Scientist: The site on this Eikenella DUF3630 domain-containing protein mixes greasy side chains with charges and exposed backbone, along several strands and loops. How does a binder cover the nonpolar parts while giving the polar groups partners?

The target is MRTPFKLNTSLWELPSAHADDISSQYIDTALRQHPCIHLSDYAMAPNADMWAITFQGNDFIVANDLADGLSIRFSDLAQTDWAEELLAIIEPSKAT

Our 91-residue starting minibinder is PSAEELLEKLKEVSAELIFEAIERLFEKLEERFGDASDEKLEELVEDMKEAGVSSKEIAKRLAEYFERYPERLRNFLKQILEEVEEVLKEQ

Backbone model:
């Protein structure tokens, strides 16, 4: 289990451990097709694609940074277990 | 329009107006997504502003920064020019 790190005074960040780059198209599809994820906003920022979503009653920011890759940002450390579930939903399955 | 067409349009805008547009764009992204800052890009913009570079030099350095990501360059330039139009409508 990975420990999120403090991004700033307001946000925590849980980075993906996935070794390969994950395309923003793949991420966007995963977020839009999942019945428990509500996508409320999207933007192509200069160095990252950004999605604002709600999952299990919690607000998350999904970021796909050109340099740092996929991560989940959230305001409360108590959201960490849901952030891990969110990563599992988004990341490509490479089991076995 | 292509990133090259947008770069030519950017060169026709004053450097001061470009910097104001970029600052507004970053503020809007931060409001929508919390801390959406890109420290490297913000540093580049601040360095250009302090050096007093022309809009031609701004276009060159942005093209260099996004050399490997032409779609990102195109989208960023489009957003800057849209923000420039909003600034101009206020005055």
């Amino acid at each position: 289990m990975r420990t999120p790190f403090k991004l700033n005074t307001s946000l925590w960040e849980l980075p993906s451990a996935h070794a390969d780059d994950i395309s923003s198209q793949y991420i966007d599809t995963a977020l839009r097709q999942h019945p428990c994820i509500h996508l409320s906003d999207y933007a192509m920022a200069p160095n990252a694609d950004m999605w604002a979503i709600t999952f299990q009653g919690n607000d998350f920011i999904v970021a796909n940074d050109l340099a740092d890759g996929l991560s989940i940002r959230f305001s409360d450390l108590a959201q960490t277990d849901w952030a891990e579930e969110l990563l599992a939903i988004i990341e490509p399955s490479k089991a076995t | 329009p292509s990133a090259e067409e947008l770069l030519e349009k950017l060169k026709e805008v004053s450097a001061e107006l470009i910097f104001e547009a970029i600052e507004r764009l970053f503020e809007k992204l931060e409001e929508r997504f919390g801390d959406a800052s890109d420290e490297k890009l913000e540093e580049l913009v601040e360095d250009m502003k302090e050096a007093g570079v022309s809009s031609k030099e701004i276009a060159k350095r942005l093209a260099e920064y996004f050399e490997r990501y032409p779609e990102r360059l195109r989208n960023f330039l489009k957003q800057i020019l849209e923000e420039v139009e909003e600034v101009l409508k206020e005055q």

Colleague: It sets helices and loops against the site. All structures here are computed, and every verdict on binding comes from a prediction of the interface, with nothing measured.

Scientist: Does Phe33→Val, in the binder's second helix, strengthen its hold?

Colleague: No, predicted binding gets weaker. Phenylalanine lies against the target's Asp41, Tyr42, Ala43, Met50, Trp51, Ala52 and Ile61. Valine reaches only Ala43 and Met50, so it is probably too small for this broad patch.

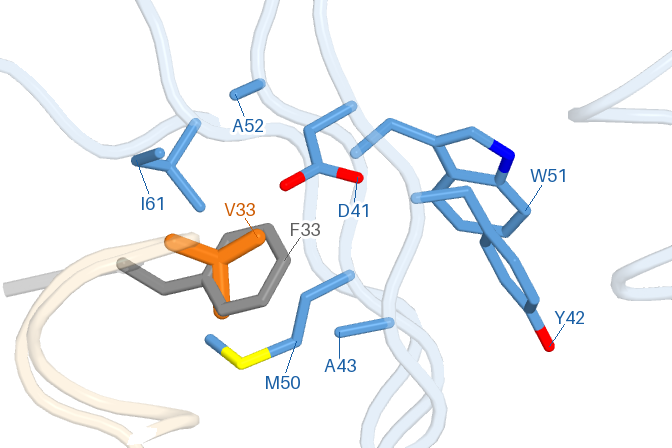
Phe33→Val near Ala43, Met50 and Trp51, with the old side chain gray, the new one orange and target residues blue. Throughout, dashed lines are the polar contacts of just the one model drawn; the text counts only contacts that most of the models share.

Scientist: Does the Leu29→Gln + Glu71→Thr mutant bind more tightly than the starting design?

Colleague: No, far less tightly in the prediction, which cannot place it reliably. Leu29 in helix 2 rested on the target's Ala45, while Glu71 in helix 5 grazed Met44. A polar amide may suit that nonpolar spot poorly, but either mutation could be responsible.

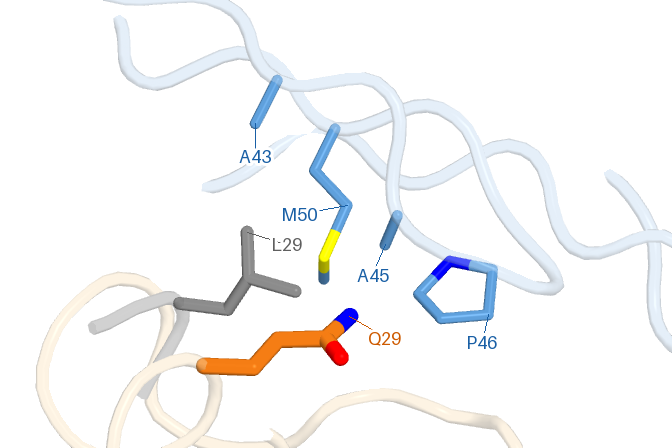
Leu29→Gln beside the target's Ala43, Ala45, Pro46 and Met50.

Scientist: How would you label Ala36→Tyr + Tyr65→His?

Colleague: Strongly beneficial, as modelled, and it becomes the current lead. In the loop after helix 2, Ala36 touched the target's Met50. Tyrosine covers Ala45 and Asn47 and hydrogen-bonds to Asn47, as does the backbone of binder Ser37. His65 in helix 4 gives up Tyr65's bond to that asparagine. The new loop contacts plausibly outweigh the loss, though the mutations are not separated.

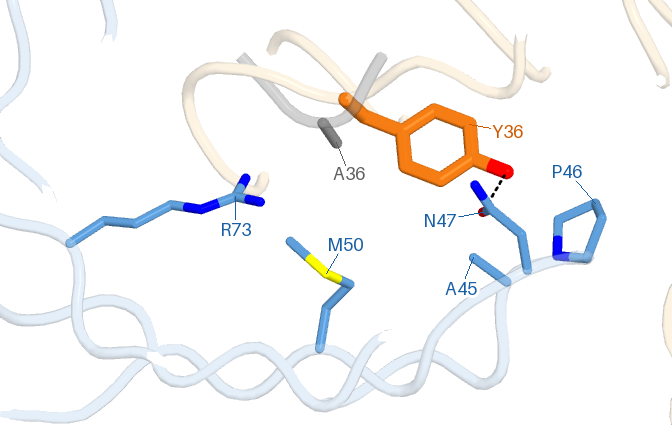
Ala36→Tyr with the target's Ala45, Asn47 and Met50.

Scientist: Rate Tyr36→Ser + Arg72→His on that new lead.

Colleague: Very harmful, by prediction. Serine loses the ring's contacts and only brushes the target's Asn8. Arg72, in helix 5, lay against Met44 and Leu66, bonded to the backbone of Ala45 and Ala48, and formed a salt bridge with Asp49. Histidine retains packing and some backbone bonding but lacks the bridge. Both losses may contribute.

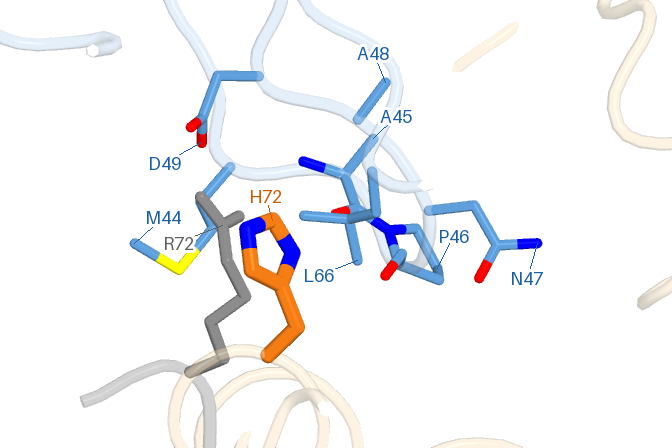
Arg72→His among the target's Met44, Asp49 and Leu66.

Scientist: In which direction does Lys9→Arg push binding?

Colleague: Nowhere; predicted binding stays about level, and Lys9 is kept. Neither side chain at this helix 1 position makes lasting contact with the target.

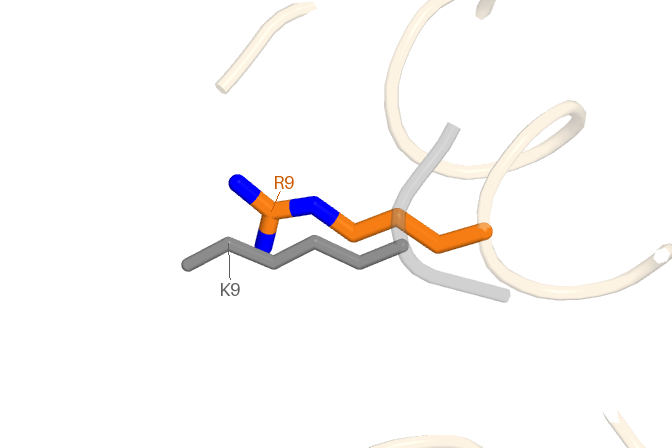
Lys9→Arg, with no target residue near enough to draw.

Scientist: Consider Tyr36→Phe + Arg72→Lys. Does it raise, lower or preserve binding?

Colleague: It is expected to lower it sharply. Phenylalanine covers the target's Ala45 through Asn47, and Met50, but has no hydroxyl for hydrogen bonding. Lysine keeps only the Leu66 contact. Positive charge alone apparently cannot reproduce the bonds of arginine's branched tip, though the blame may be shared.

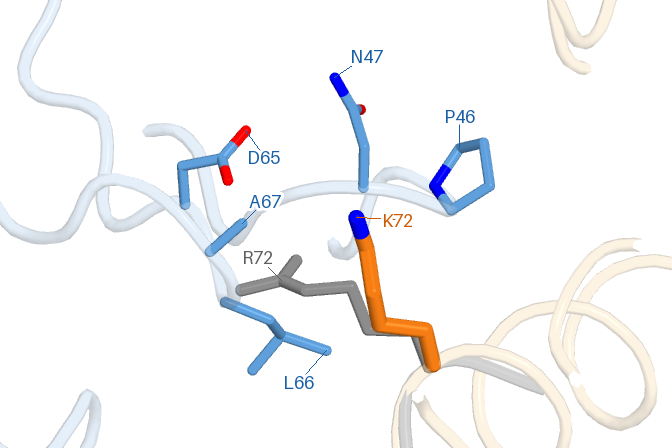
Arg72→Lys near the target's Pro46, Asn47 and Leu66, with the old binder superposed on the new pose.

Scientist: Does Tyr36→Ala + Tyr69→Leu strengthen the hold?

Colleague: No, modelled binding weakens. Leucine at loop position 69 meets the target's Leu66, as tyrosine did. Alanine merely skims Asn47 and Met50 and loses the hydrogen bond, making position 36 the likelier cause.

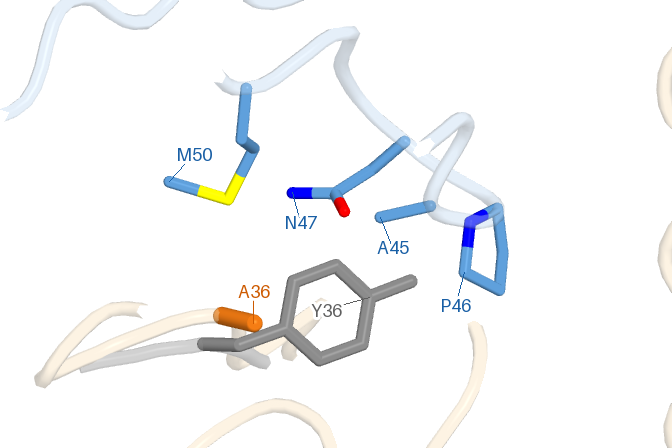
Tyr36→Ala by the target's Ala45, Asn47 and Met50.

Scientist: Does Asp38→Gly + Arg72→Val bind more tightly than the current lead?

Colleague: No, much less tightly by prediction, and no dependable arrangement emerges. Loop residue Asp38 leaned on the target's Asn47. Glycine may loosen that loop, and valine cannot supply arginine's polar bonds, but neither effect is isolated.

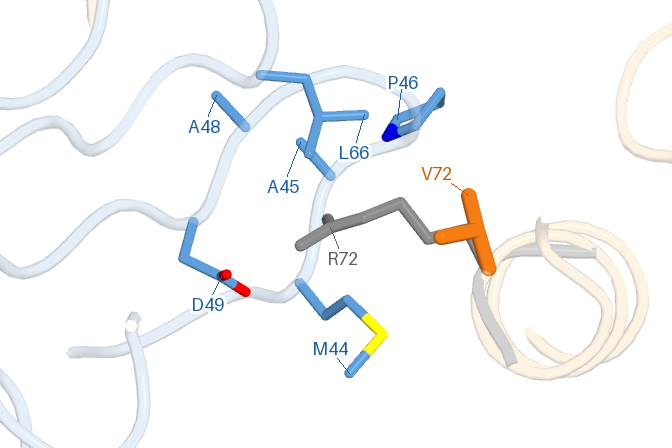
Arg72→Val near the target's Met44, Asp49 and Leu66, with the mutant superposed on the earlier pose.

Scientist: Which label fits Tyr36→Phe + Asn75→Phe?

Colleague: Strongly detrimental, as computed. Phe36 touches the target's Ala45 and Pro46 but leaves Asn47. In helix 5, Phe75 still meets Met44 but cannot make asparagine's bond to its backbone. Binder Arg72 also loses its Ala48 bond. The rings seem to provide cover at the expense of polar pairing.

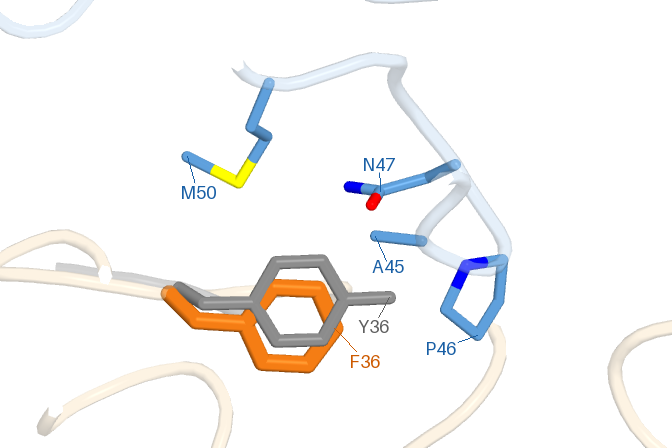
Tyr36→Phe beside the target's Ala45, Pro46 and Asn47.

Scientist: How do you rate Tyr36→Glu + Phe76→Tyr?

Colleague: Most likely very harmful, the prediction says. Glutamate hardly reaches the target's Asn47 and puts a charge where the ring covered Ala45. Position 76, in helix 5, contacts Pro46 with either ring, although a cost from the added hydroxyl cannot be excluded.

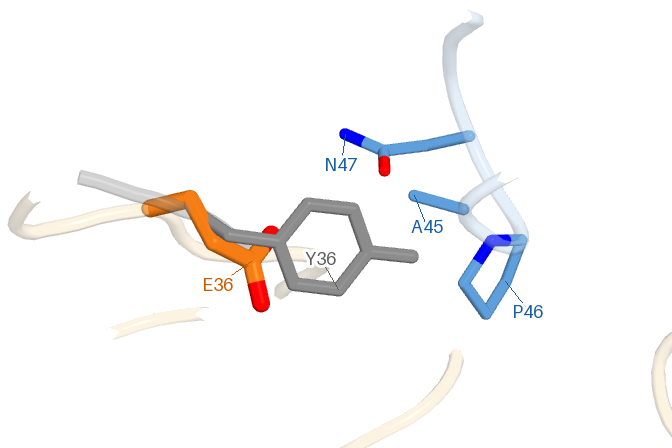
Tyr36→Glu near the target's Ala45, Pro46 and Asn47.

Scientist: Which way does Arg32→Lys + Phe33→Ala move binding?

Colleague: Steeply downward in the prediction, with the binder's placement left uncertain. Arg32, in helix 2, formed a salt bridge with the target's Asp41 and bonded to the Tyr42 backbone. Lysine may not manage both, and alanine removes a ring that even valine could not replace.

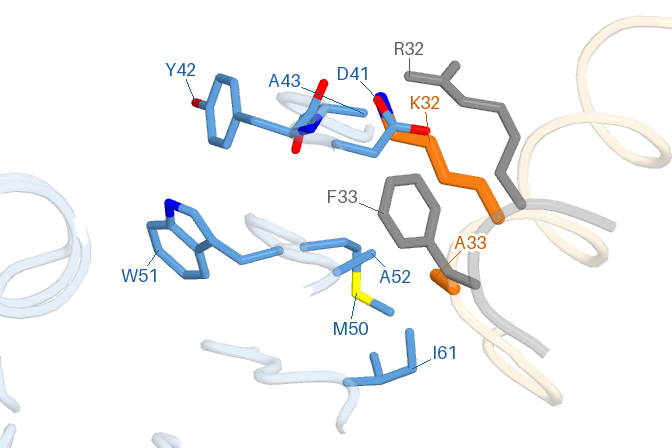
Arg32→Lys + Phe33→Ala near the target's Asp41, Tyr42 and Trp51, with the mutant superposed on the earlier pose.

Scientist: Take Asp35→Ile + Tyr36→Ala. Is binding raised, lowered or preserved?

Colleague: Greatly lowered, as modelled. Loop residue Asp35 bonded through its backbone to the target's Arg73; isoleucine instead rests against Leu7 and Asn8. Ala36 just grazes Ala45 and Pro46. Binder Asp38 gains a bond to Asn47, but those from Tyr36 and Ser37 disappear, which probably costs more.

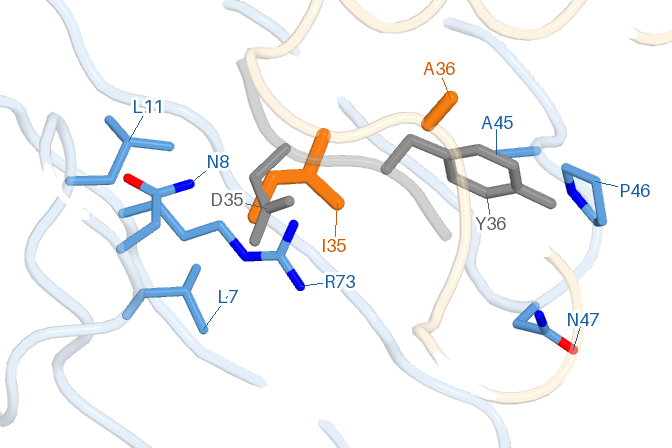
Asp35→Ile + Tyr36→Ala with the target's Leu7, Asn8, Asn47 and Arg73.

Scientist: Does Phe66→Tyr, in helix 4, strengthen binding?

Colleague: No, predicted binding gets much weaker. Both rings sit against the target's Pro46, so the contacts do not explain it. Perhaps the hydroxyl is buried without a partner.

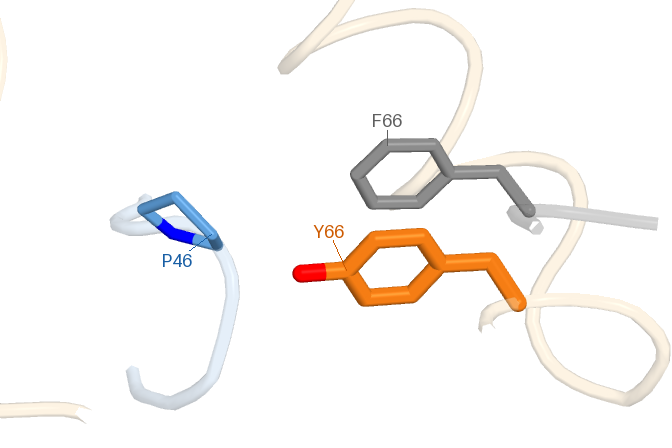
Phe66→Tyr beside the target's Pro46.

Scientist: Does the Tyr36→Lys mutant bind more tightly than the current lead?

Colleague: No, it is predicted to bind far less tightly. Lysine finds no stable contact, and new polar links from neighbouring binder residues to the target's Asn8, Asn47 and Arg73 do not compensate. This lone mutation supports the value of tyrosine's ring and hydrogen bond here.

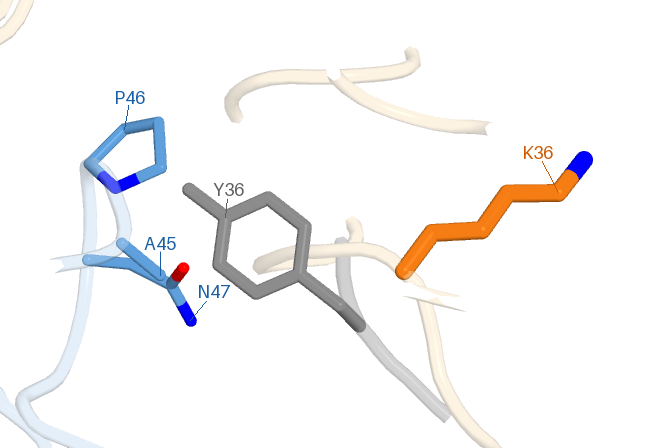
Tyr36→Lys near the target's Ala45, Pro46 and Asn47.

Scientist: What label does Leu29→Tyr get?

Colleague: Beneficial, by prediction, and it is carried forward. In the outgoing lead, leucine only skims the target's Ala43, Ala45 and Pro46. Tyrosine lies firmly against them and Met50, apparently filling spare room over a nonpolar surface. Binder Gly34 and Gln79 also gain hydrogen bonds, to Asn8 and the Met44 backbone respectively.

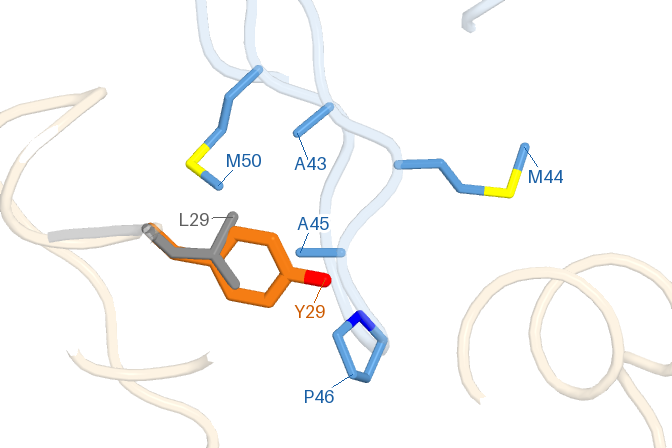
Leu29→Tyr with the target's Ala43, Ala45, Pro46 and Met50.

Scientist: Rate Asp35→Tyr + Asn75→Ser.

Colleague: Most likely beneficial, as computed, and both join the current lead. Like the aspartate in the preceding lead, Tyr35 touches the target's Leu7 and bonds through its backbone to Arg73. Ser75 preserves asparagine's packing and hydrogen bond with Met44. Unchanged partners leave the gain unexplained, though a ring may suit Leu7 better than a charge does.

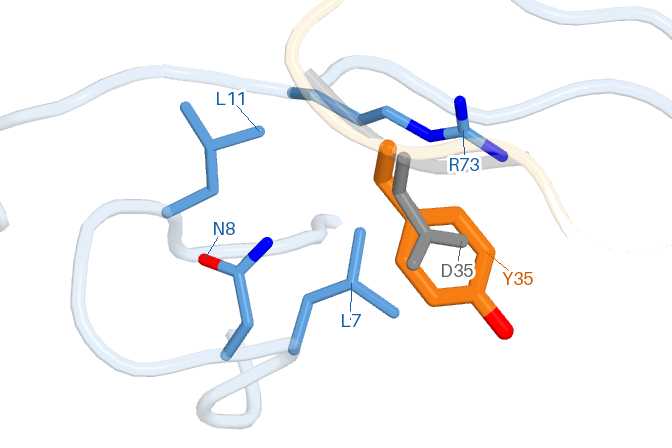
Asp35→Tyr near the target's Leu7, Asn8 and Arg73.

Scientist: In which direction does Tyr29→Ala + Tyr35→His push binding?

Colleague: Far downward, in the prediction. Ala29 loses contact with the target, and binder Phe33 slips off Tyr42 and Ala52. His35 keeps Leu7 and the backbone bond to Arg73, so losing the ring at 29 is the likelier cause.

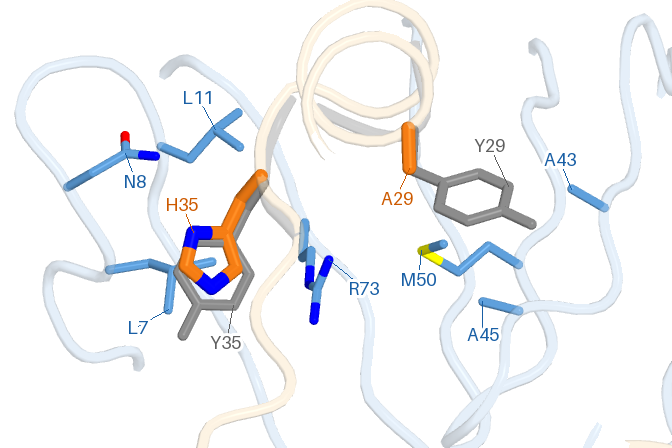
Tyr29→Ala + Tyr35→His with the target's Leu7, Ala43, Met50 and Arg73.

Scientist: Which design comes out best overall?

Colleague: The one carrying Leu29→Tyr + Asp35→Tyr + Ala36→Tyr + Tyr65→His + Asn75→Ser. It has a confidently modelled interface and is predicted to bind far better than the start.

Its sequence is PSAEELLEKLKEVSAELIFEAIERLFEKYEERFGYYSDEKLEELVEDMKEAGVSSKEIAKRLAEHFERYPERLRSFLKQILEEVEEVLKEQ

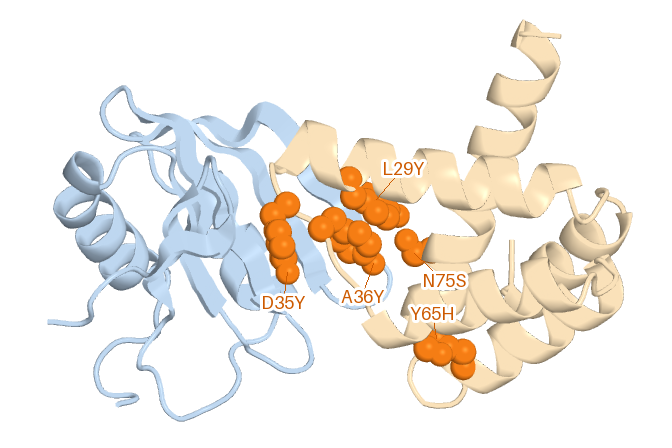
The final complex, with the target pale blue, the binder pale orange and side chains that differ from the start as orange spheres.

Scientist: So what does this target want from a binder?

Colleague: The predictions favor aromatic cover with well-placed polar bonds. That means binder Phe33 across the target's strands, Tyr29 over Ala43, Ala45, Pro46 and Met50, Tyr36 bonding to Asn47, and Phe66 against Pro46. Arg32 and Arg72 pair with the target's Asp41 and Asp49 and nearby backbone, although they were only changed alongside other residues. Tyr35 by Leu7 and a small hydrogen-bonding Ser75 by Met44 are favored as a pair. The predictions argue against shrinking the rings at 29, 33 or 36, putting a charge at 36, adding a hydroxyl at 66 or, less certainly, replacing either arginine.